# Side-chain requirements at a nanobody interface with HPr

A leucine projecting from a helix marks the site considered here on the phosphocarrier protein HPr, from the Terrabacteria group. Both framework and CDR3 residues of a nanobody gather around it.

Target sequence: MIETTVTIREKVGLHARPAADLVQLAAKLPCRITVEAGGKKADAKSILQVMALGIKFGQDLTVRADGEGEAAALEQIVALLGAEQ

Starting nanobody: QVQLVESGGGSVQAGGSLRLSCAASGSTISDYIMAWFRQAPGKGREGVAVIGSEINYADAVKGRFTISQDNAKNTLYLQMNSLKPEDTAMYYCAAEKIIDDDGSWKSRPTTIYWGQGTQVTVSS

A model of the two together, with the target as the first chain:
Amino acid sequence: MIETTVTIREKVGLHARPAADLVQLAAKLPCRITVEAGGKKADAKSILQVMALGIKFGQDLTVRADGEGEAAALEQIVALLGAEQ
Amino acid sequence: QVQLVESGGGSVQAGGSLRLSCAASGSTISDYIMAWFRQAPGKGREGVAVIGSEINYADAVKGRFTISQDNAKNTLYLQMNSLKPEDTAMYYCAAEKIIDDDGSWKSRPTTIYWGQGTQVTVSS
């Protein structure tokens, strides 16, 4: 299990469309992906859990990857979350 | 396939309370991640509360709203206390299929079932 913290750069935060992009990527990864912000945790493969986090622009999100290919998975998630829209 | 029907919406004055119900049929809700979402006029649909691996609330409702689930009645609830005009929205029940116990999340489509919504209006 490895983890890192990403500051959300999406100006509209992590809602509907950006949340769907995260979940879509996470669903393709071979390991468990969890995200945490503001004391709330979510399975990144569940759209309802991710959307319920209510992450806003500039907020920090901790991403954890645990299992097969965790290092590559974490890199992909971090790249997605750090990309400018 | 699960069908979801919300009820309990209505008009109240600020400071009031409402209890929303979401009756499910066709499937047992214990097999789903259950949540409440809301959509205010001109806004996107936003999460209010979810029963997932943990129970989480939107910051705007934390301490005022309580999500709960009665598996014997196949019903999801949202107790809304200390209501504010900002809580005015259409409230939707949502169900997401729980991943089987193999523990491995392979590429798969997420299927989300939505109710028709129930209107909550809070006047100042």

The leucine is target L48, and its helix also presents I47, Q49, M51 and A52. Alongside lie a loop carrying K45 and S46 and a strand running from K40 to D43. Numbering is sequential along each chain and follows no antibody scheme. All structures and binding outcomes below come from computation, not from measurement. Each trial is compared with the reference, the best design up to that point.

## Trial 1: E96K

In CDR3, E96 lies against target S46 and L48, hydrogen bonding to S46 and to the backbone of I47 and L48. With lysine in its place, the design ranks far worse. No reliable pose emerges, but a positive charge is plausibly ill suited to the backbone NH groups at the start of a helix.

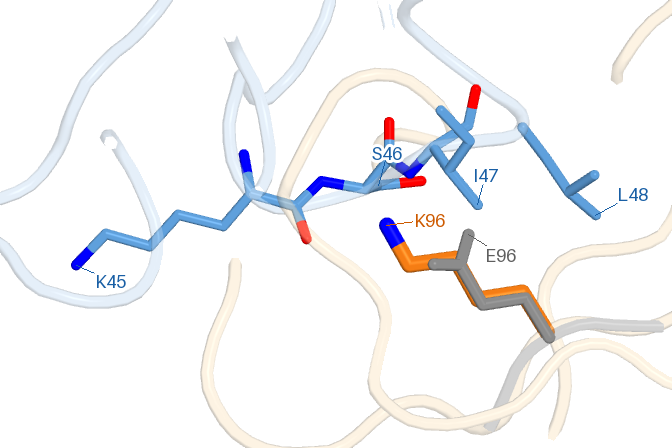
E96K laid onto the reference pose near target K45 to L48, with the old side chain gray, the new one orange and target residues blue. These views use one predicted model apiece and draw its polar contacts as dashes; the text goes by what most predictions agree on, which may be fewer bonds.

## Trial 2: E96T

Threonine next replaces the same glutamate, the partner of target S46, I47 and L48. The mutation is computed to be unfavorable. The binding geometry is uncertain; threonine, short and neutral, probably cannot reproduce the carboxylate's hydrogen bonds.

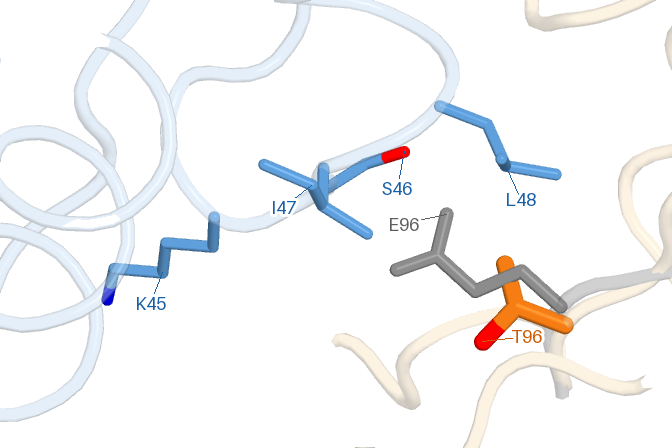
E96T superimposed on the reference pose, with target K45 to L48.

## Trial 3: T110V

CDR3 residue T110, which rests on target I47, becomes valine. The ranking is essentially unchanged, and threonine stays. Valine only grazes target V23, K45 and I47, and the tie suggests that the threonine hydroxyl contributes little.

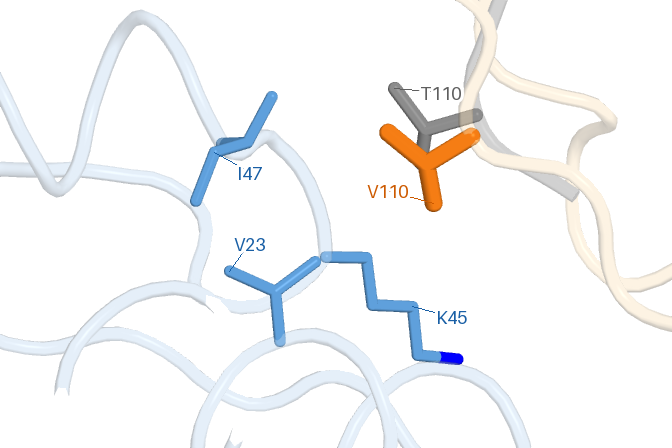
T110V beside target V23, K45 and I47.

## Trial 4: E96Q

Glutamine puts an amide where the binder's E96 carboxylate meets target S46 and the adjoining backbone. This variant comes out behind in the prediction and cannot be placed with confidence. Since glutamine has nearly the same shape as glutamate, the negative charge itself appears to matter.

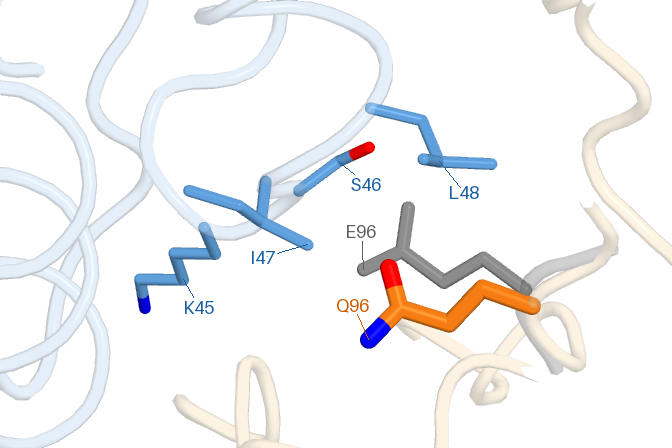
E96Q overlaid on the reference pose, facing target K45 to L48.

## Trial 5: A94L

At the base of CDR3, A94 contacts target L48 and is mutated to leucine. Predicted affinity decreases sharply. No dependable pose is found, and a likely explanation is that the larger side chain fills space needed by target L48.

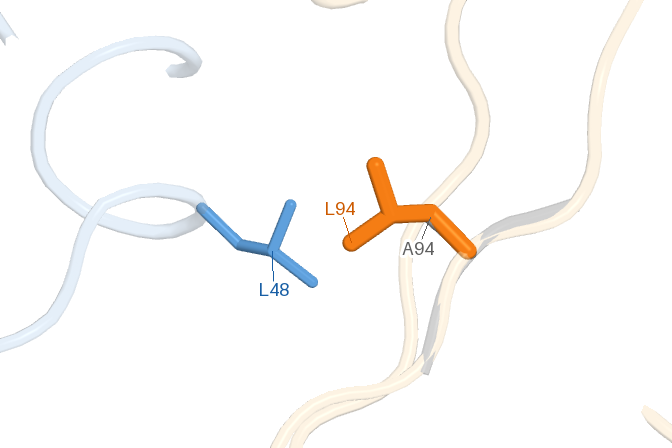
A94L laid onto the reference pose next to target L48.

## Trial 6: E96I

Isoleucine is placed at binder position 96, where glutamate bonds to target S46 and the backbone of I47 and L48. The result is computed to be strongly unfavorable, with no well-defined complex. A hydrocarbon side chain would presumably leave these polar groups without a partner. The starting design remains the reference.

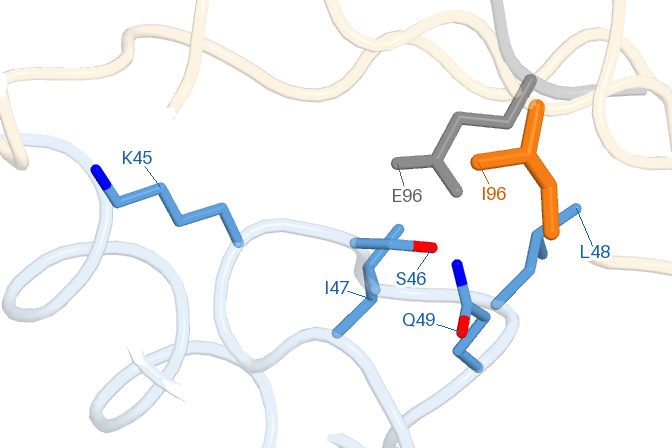
E96I superimposed on the reference pose, with target K45 to Q49.

## Trial 7: S53L

In CDR2, S53 makes only glancing contact with target Q49 and is changed to leucine. The modelled interface improves, and this variant becomes the reference. Leucine settles against target A42 and D43, its backbone hydrogen bonds to Q49, and binder E54 gains a bond to the backbone of target K41. The added nonpolar bulk seems to seat CDR2 against the strand.

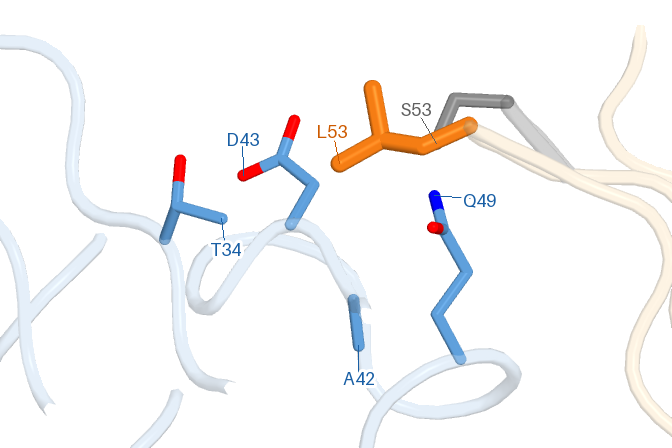
S53L with target T34, A42, D43 and Q49.

## Trial 8: L53R

Arginine replaces the binder's new L53, which contacts target A42, D43 and Q49. The design falls far behind in the prediction, so leucine is kept. Arginine ends up near target R32, and binder E54 loses its bond to the K41 backbone. Repulsion between the positive side chains probably disturbs the loop.

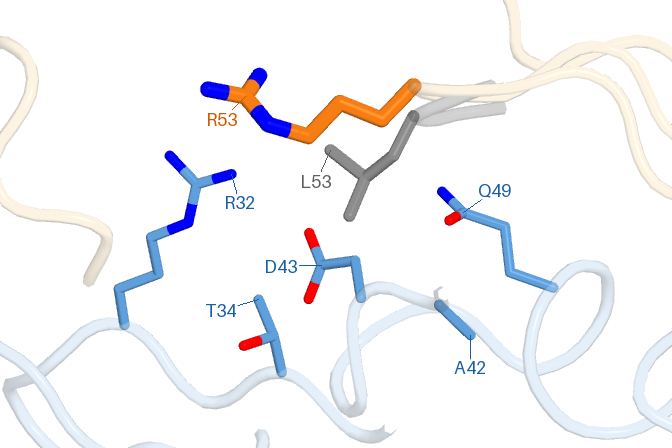
L53R with target R32, T34, A42, D43 and Q49.

## Trial 9: N56H

CDR2 residue N56, which leans on target K40 and hydrogen bonds to the K41 backbone, becomes histidine. Predicted affinity decreases greatly, and the mutation is dropped. Histidine retains both interactions and binder E96 gains packing against target I47, but the bond from binder E54 to the K41 backbone disappears. The ring may unsettle neighboring residues, although the contacts hardly explain so large an effect.

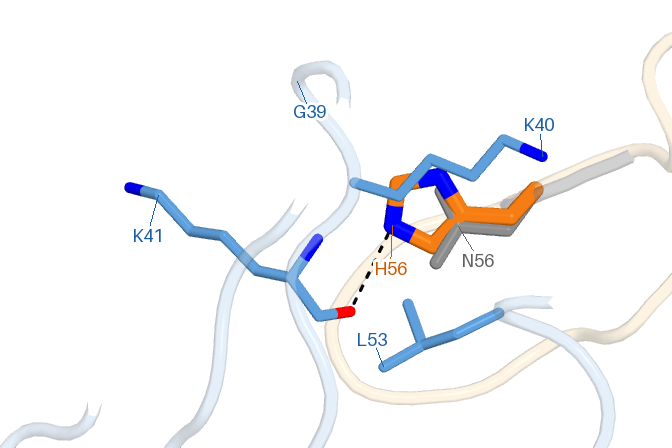
N56H with target G39, K40, K41 and the target's own L53.

## Trial 10: G52A

Alanine adds a methyl group to binder G52, a CDR2 residue that just brushes target Q49. The variant ranks far worse and is set aside. Alanine presses against Q49 and binder W105 gains contact with target C31 and R32, but binder L53 loses its backbone bond to Q49. Glycine may permit the close approach that this bond requires.

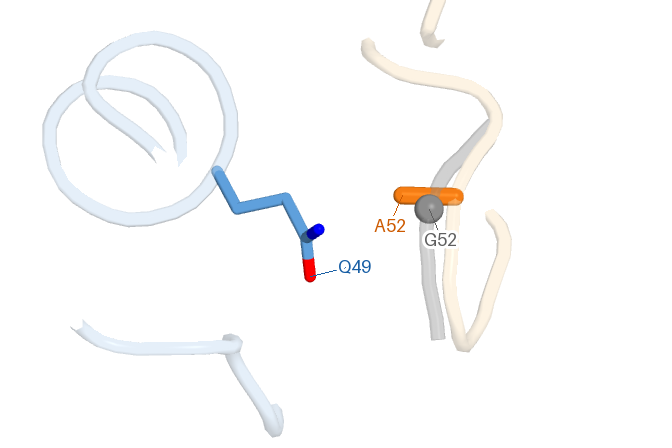
G52A beside target Q49.

## Trial 11: D59Y

Binder D59, in CDR2, forms a salt bridge with target K40 and is exchanged for tyrosine. The modelled interface deteriorates, so aspartate stays. Tyrosine lies along K40 and hydrogen bonds to the backbone of target G38, which apparently does not repay the loss of the charge pair.

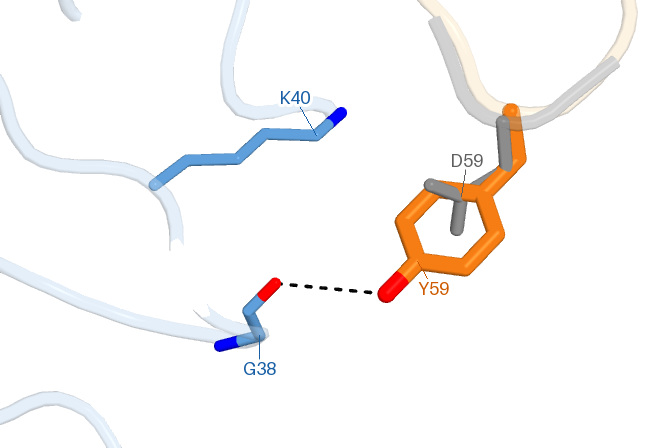
D59Y with target G38 and K40.

## Trial 12: A95I

Isoleucine replaces CDR3 residue A95, which is in marginal contact with target L48. Predicted affinity stays about level, and the reference is retained. Isoleucine is no more engaged with L48 than alanine is. Binder W105 gains contacts with target C31, R32 and K45 while binder I112 loses its packing against L48, changes that may cancel.

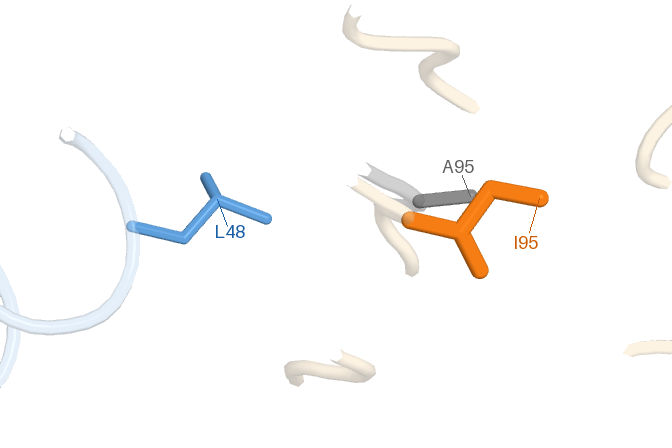
A95I near target L48.

## Trial 13: I112P

Late in CDR3, I112 sits against target I47 and L48 and is mutated to proline. The design ranks better and becomes the reference. Proline preserves both contacts, while binder W105 gains packing against target C31 and a backbone hydrogen bond to K45. The ring may restrain CDR3 in a suitable shape. Similar W105 contacts accompany A95I, but here position 112 keeps its hold on L48.

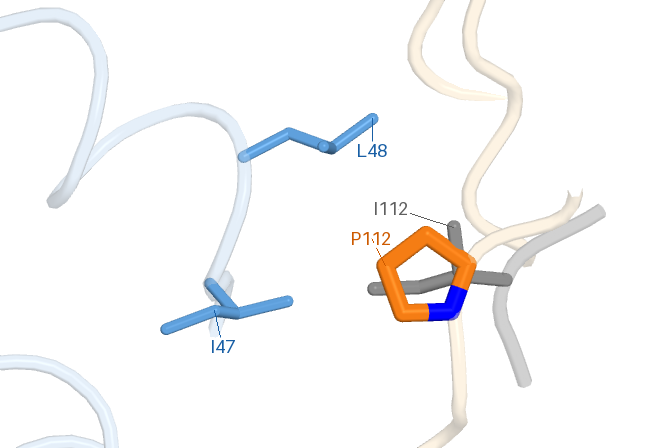
I112P with target I47 and L48.

## Trial 14: L53S

With P112 in place, binder L53, which covers target A42 and D43 and bonds through its backbone to Q49, returns to serine. The reversion is computed to be highly unfavorable, and leucine is retained. The pose is too uncertain to interpret, but the outcome agrees with trial 7 and suggests that proline cannot substitute for the leucine's packing.

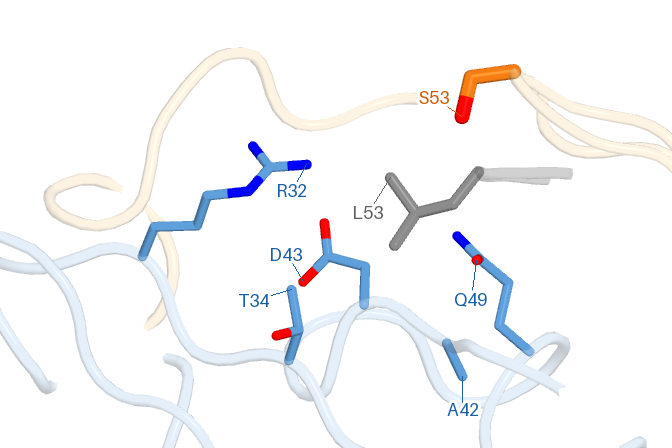
L53S overlaid on the reference pose, with target R32, T34, A42, D43 and Q49.

## Trial 15: A58W

CDR2 residue A58, which scarcely reaches target K40, becomes tryptophan. The variant comes out behind in the prediction and is not kept. Tryptophan finds no lasting partner on the target, and binder P109 loses contact with target A27. The cost may be indirect, as the local contacts offer no clear cause.

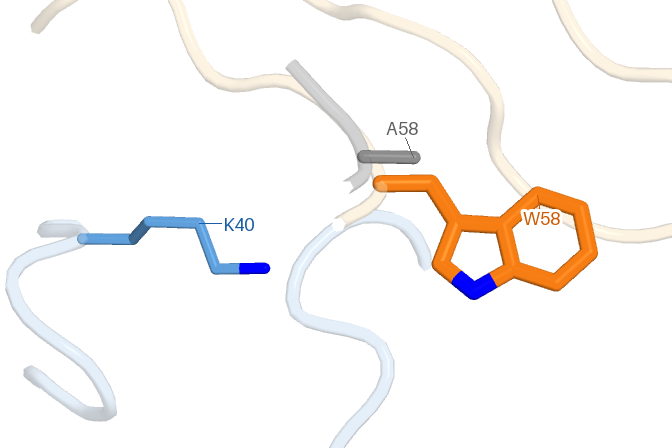
A58W near target K40.

## Trial 16: D100Y

Tyrosine replaces D100, a CDR3 residue with no persistent target contact. Predicted affinity increases, and the mutation is carried forward. Tyrosine hydrogen bonds to target D43. Elsewhere, binder K106 meets target K28 and binder S107 forms a backbone-to-backbone bond with target A27, while binder P109 loses its A27 contact. A longer, neutral hydrogen-bond donor probably suits D43 better than another carboxylate does.

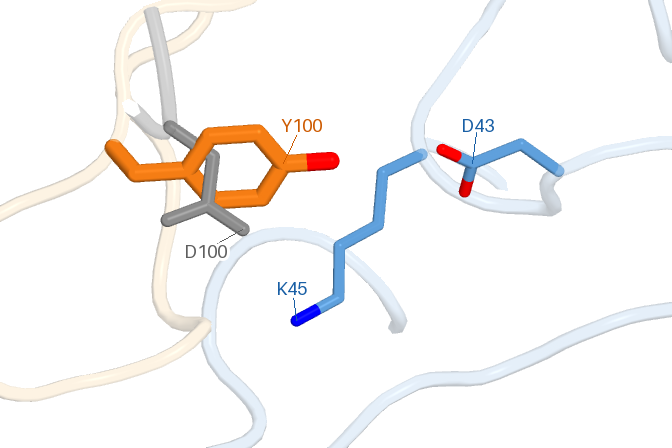
D100Y with target D43 and K45.

## The design with S53L, I112P and D100Y

The best design overall combines S53L, I112P and D100Y. It ranks far better than the starting nanobody, and its interface is predicted with confidence.

Final sequence: QVQLVESGGGSVQAGGSLRLSCAASGSTISDYIMAWFRQAPGKGREGVAVIGLEINYADAVKGRFTISQDNAKNTLYLQMNSLKPEDTAMYYCAAEKIIYDDGSWKSRPTTPYWGQGTQVTVSS

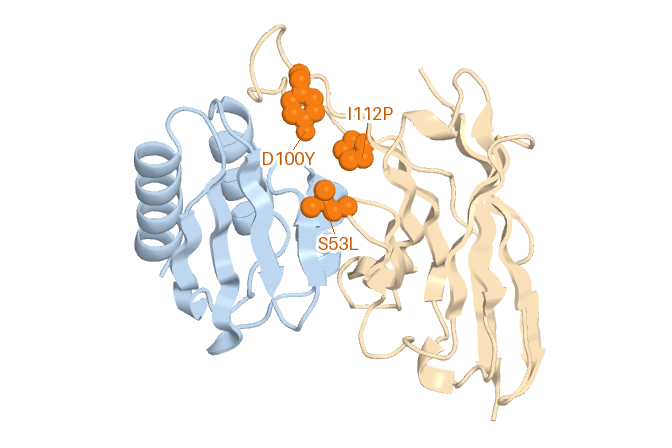
The whole final complex, with the target pale blue, the binder pale orange and side chains that differ from the start as orange spheres.

## What the predictions favor against HPr

Around target L48, the predictions favor a nonpolar enclosure formed by binder F37, A94, P112 and W114, with alanine preferred over leucine at 94 and proline over isoleucine at 112. Beside it, they call for glutamate at 96 to engage target S46 and the helix backbone. Lysine, threonine, glutamine and isoleucine all rank worse there.

Along the target strand, the preferred CDR2 has glycine at 52, leucine at 53, E54 and N56 bonded to the backbone of target K41, and an acidic residue at 59 paired with target K40. From CDR3, tyrosine at 100 adds a hydrogen bond to target D43. Binder positions 95 and 110 appear indifferent to the one mutation tried at each.

The predictions argue against a positive charge or a small polar side chain at binder position 53, added bulk at 52, 56, 58 or 94, and giving up either of the carboxylates at 59 and 96.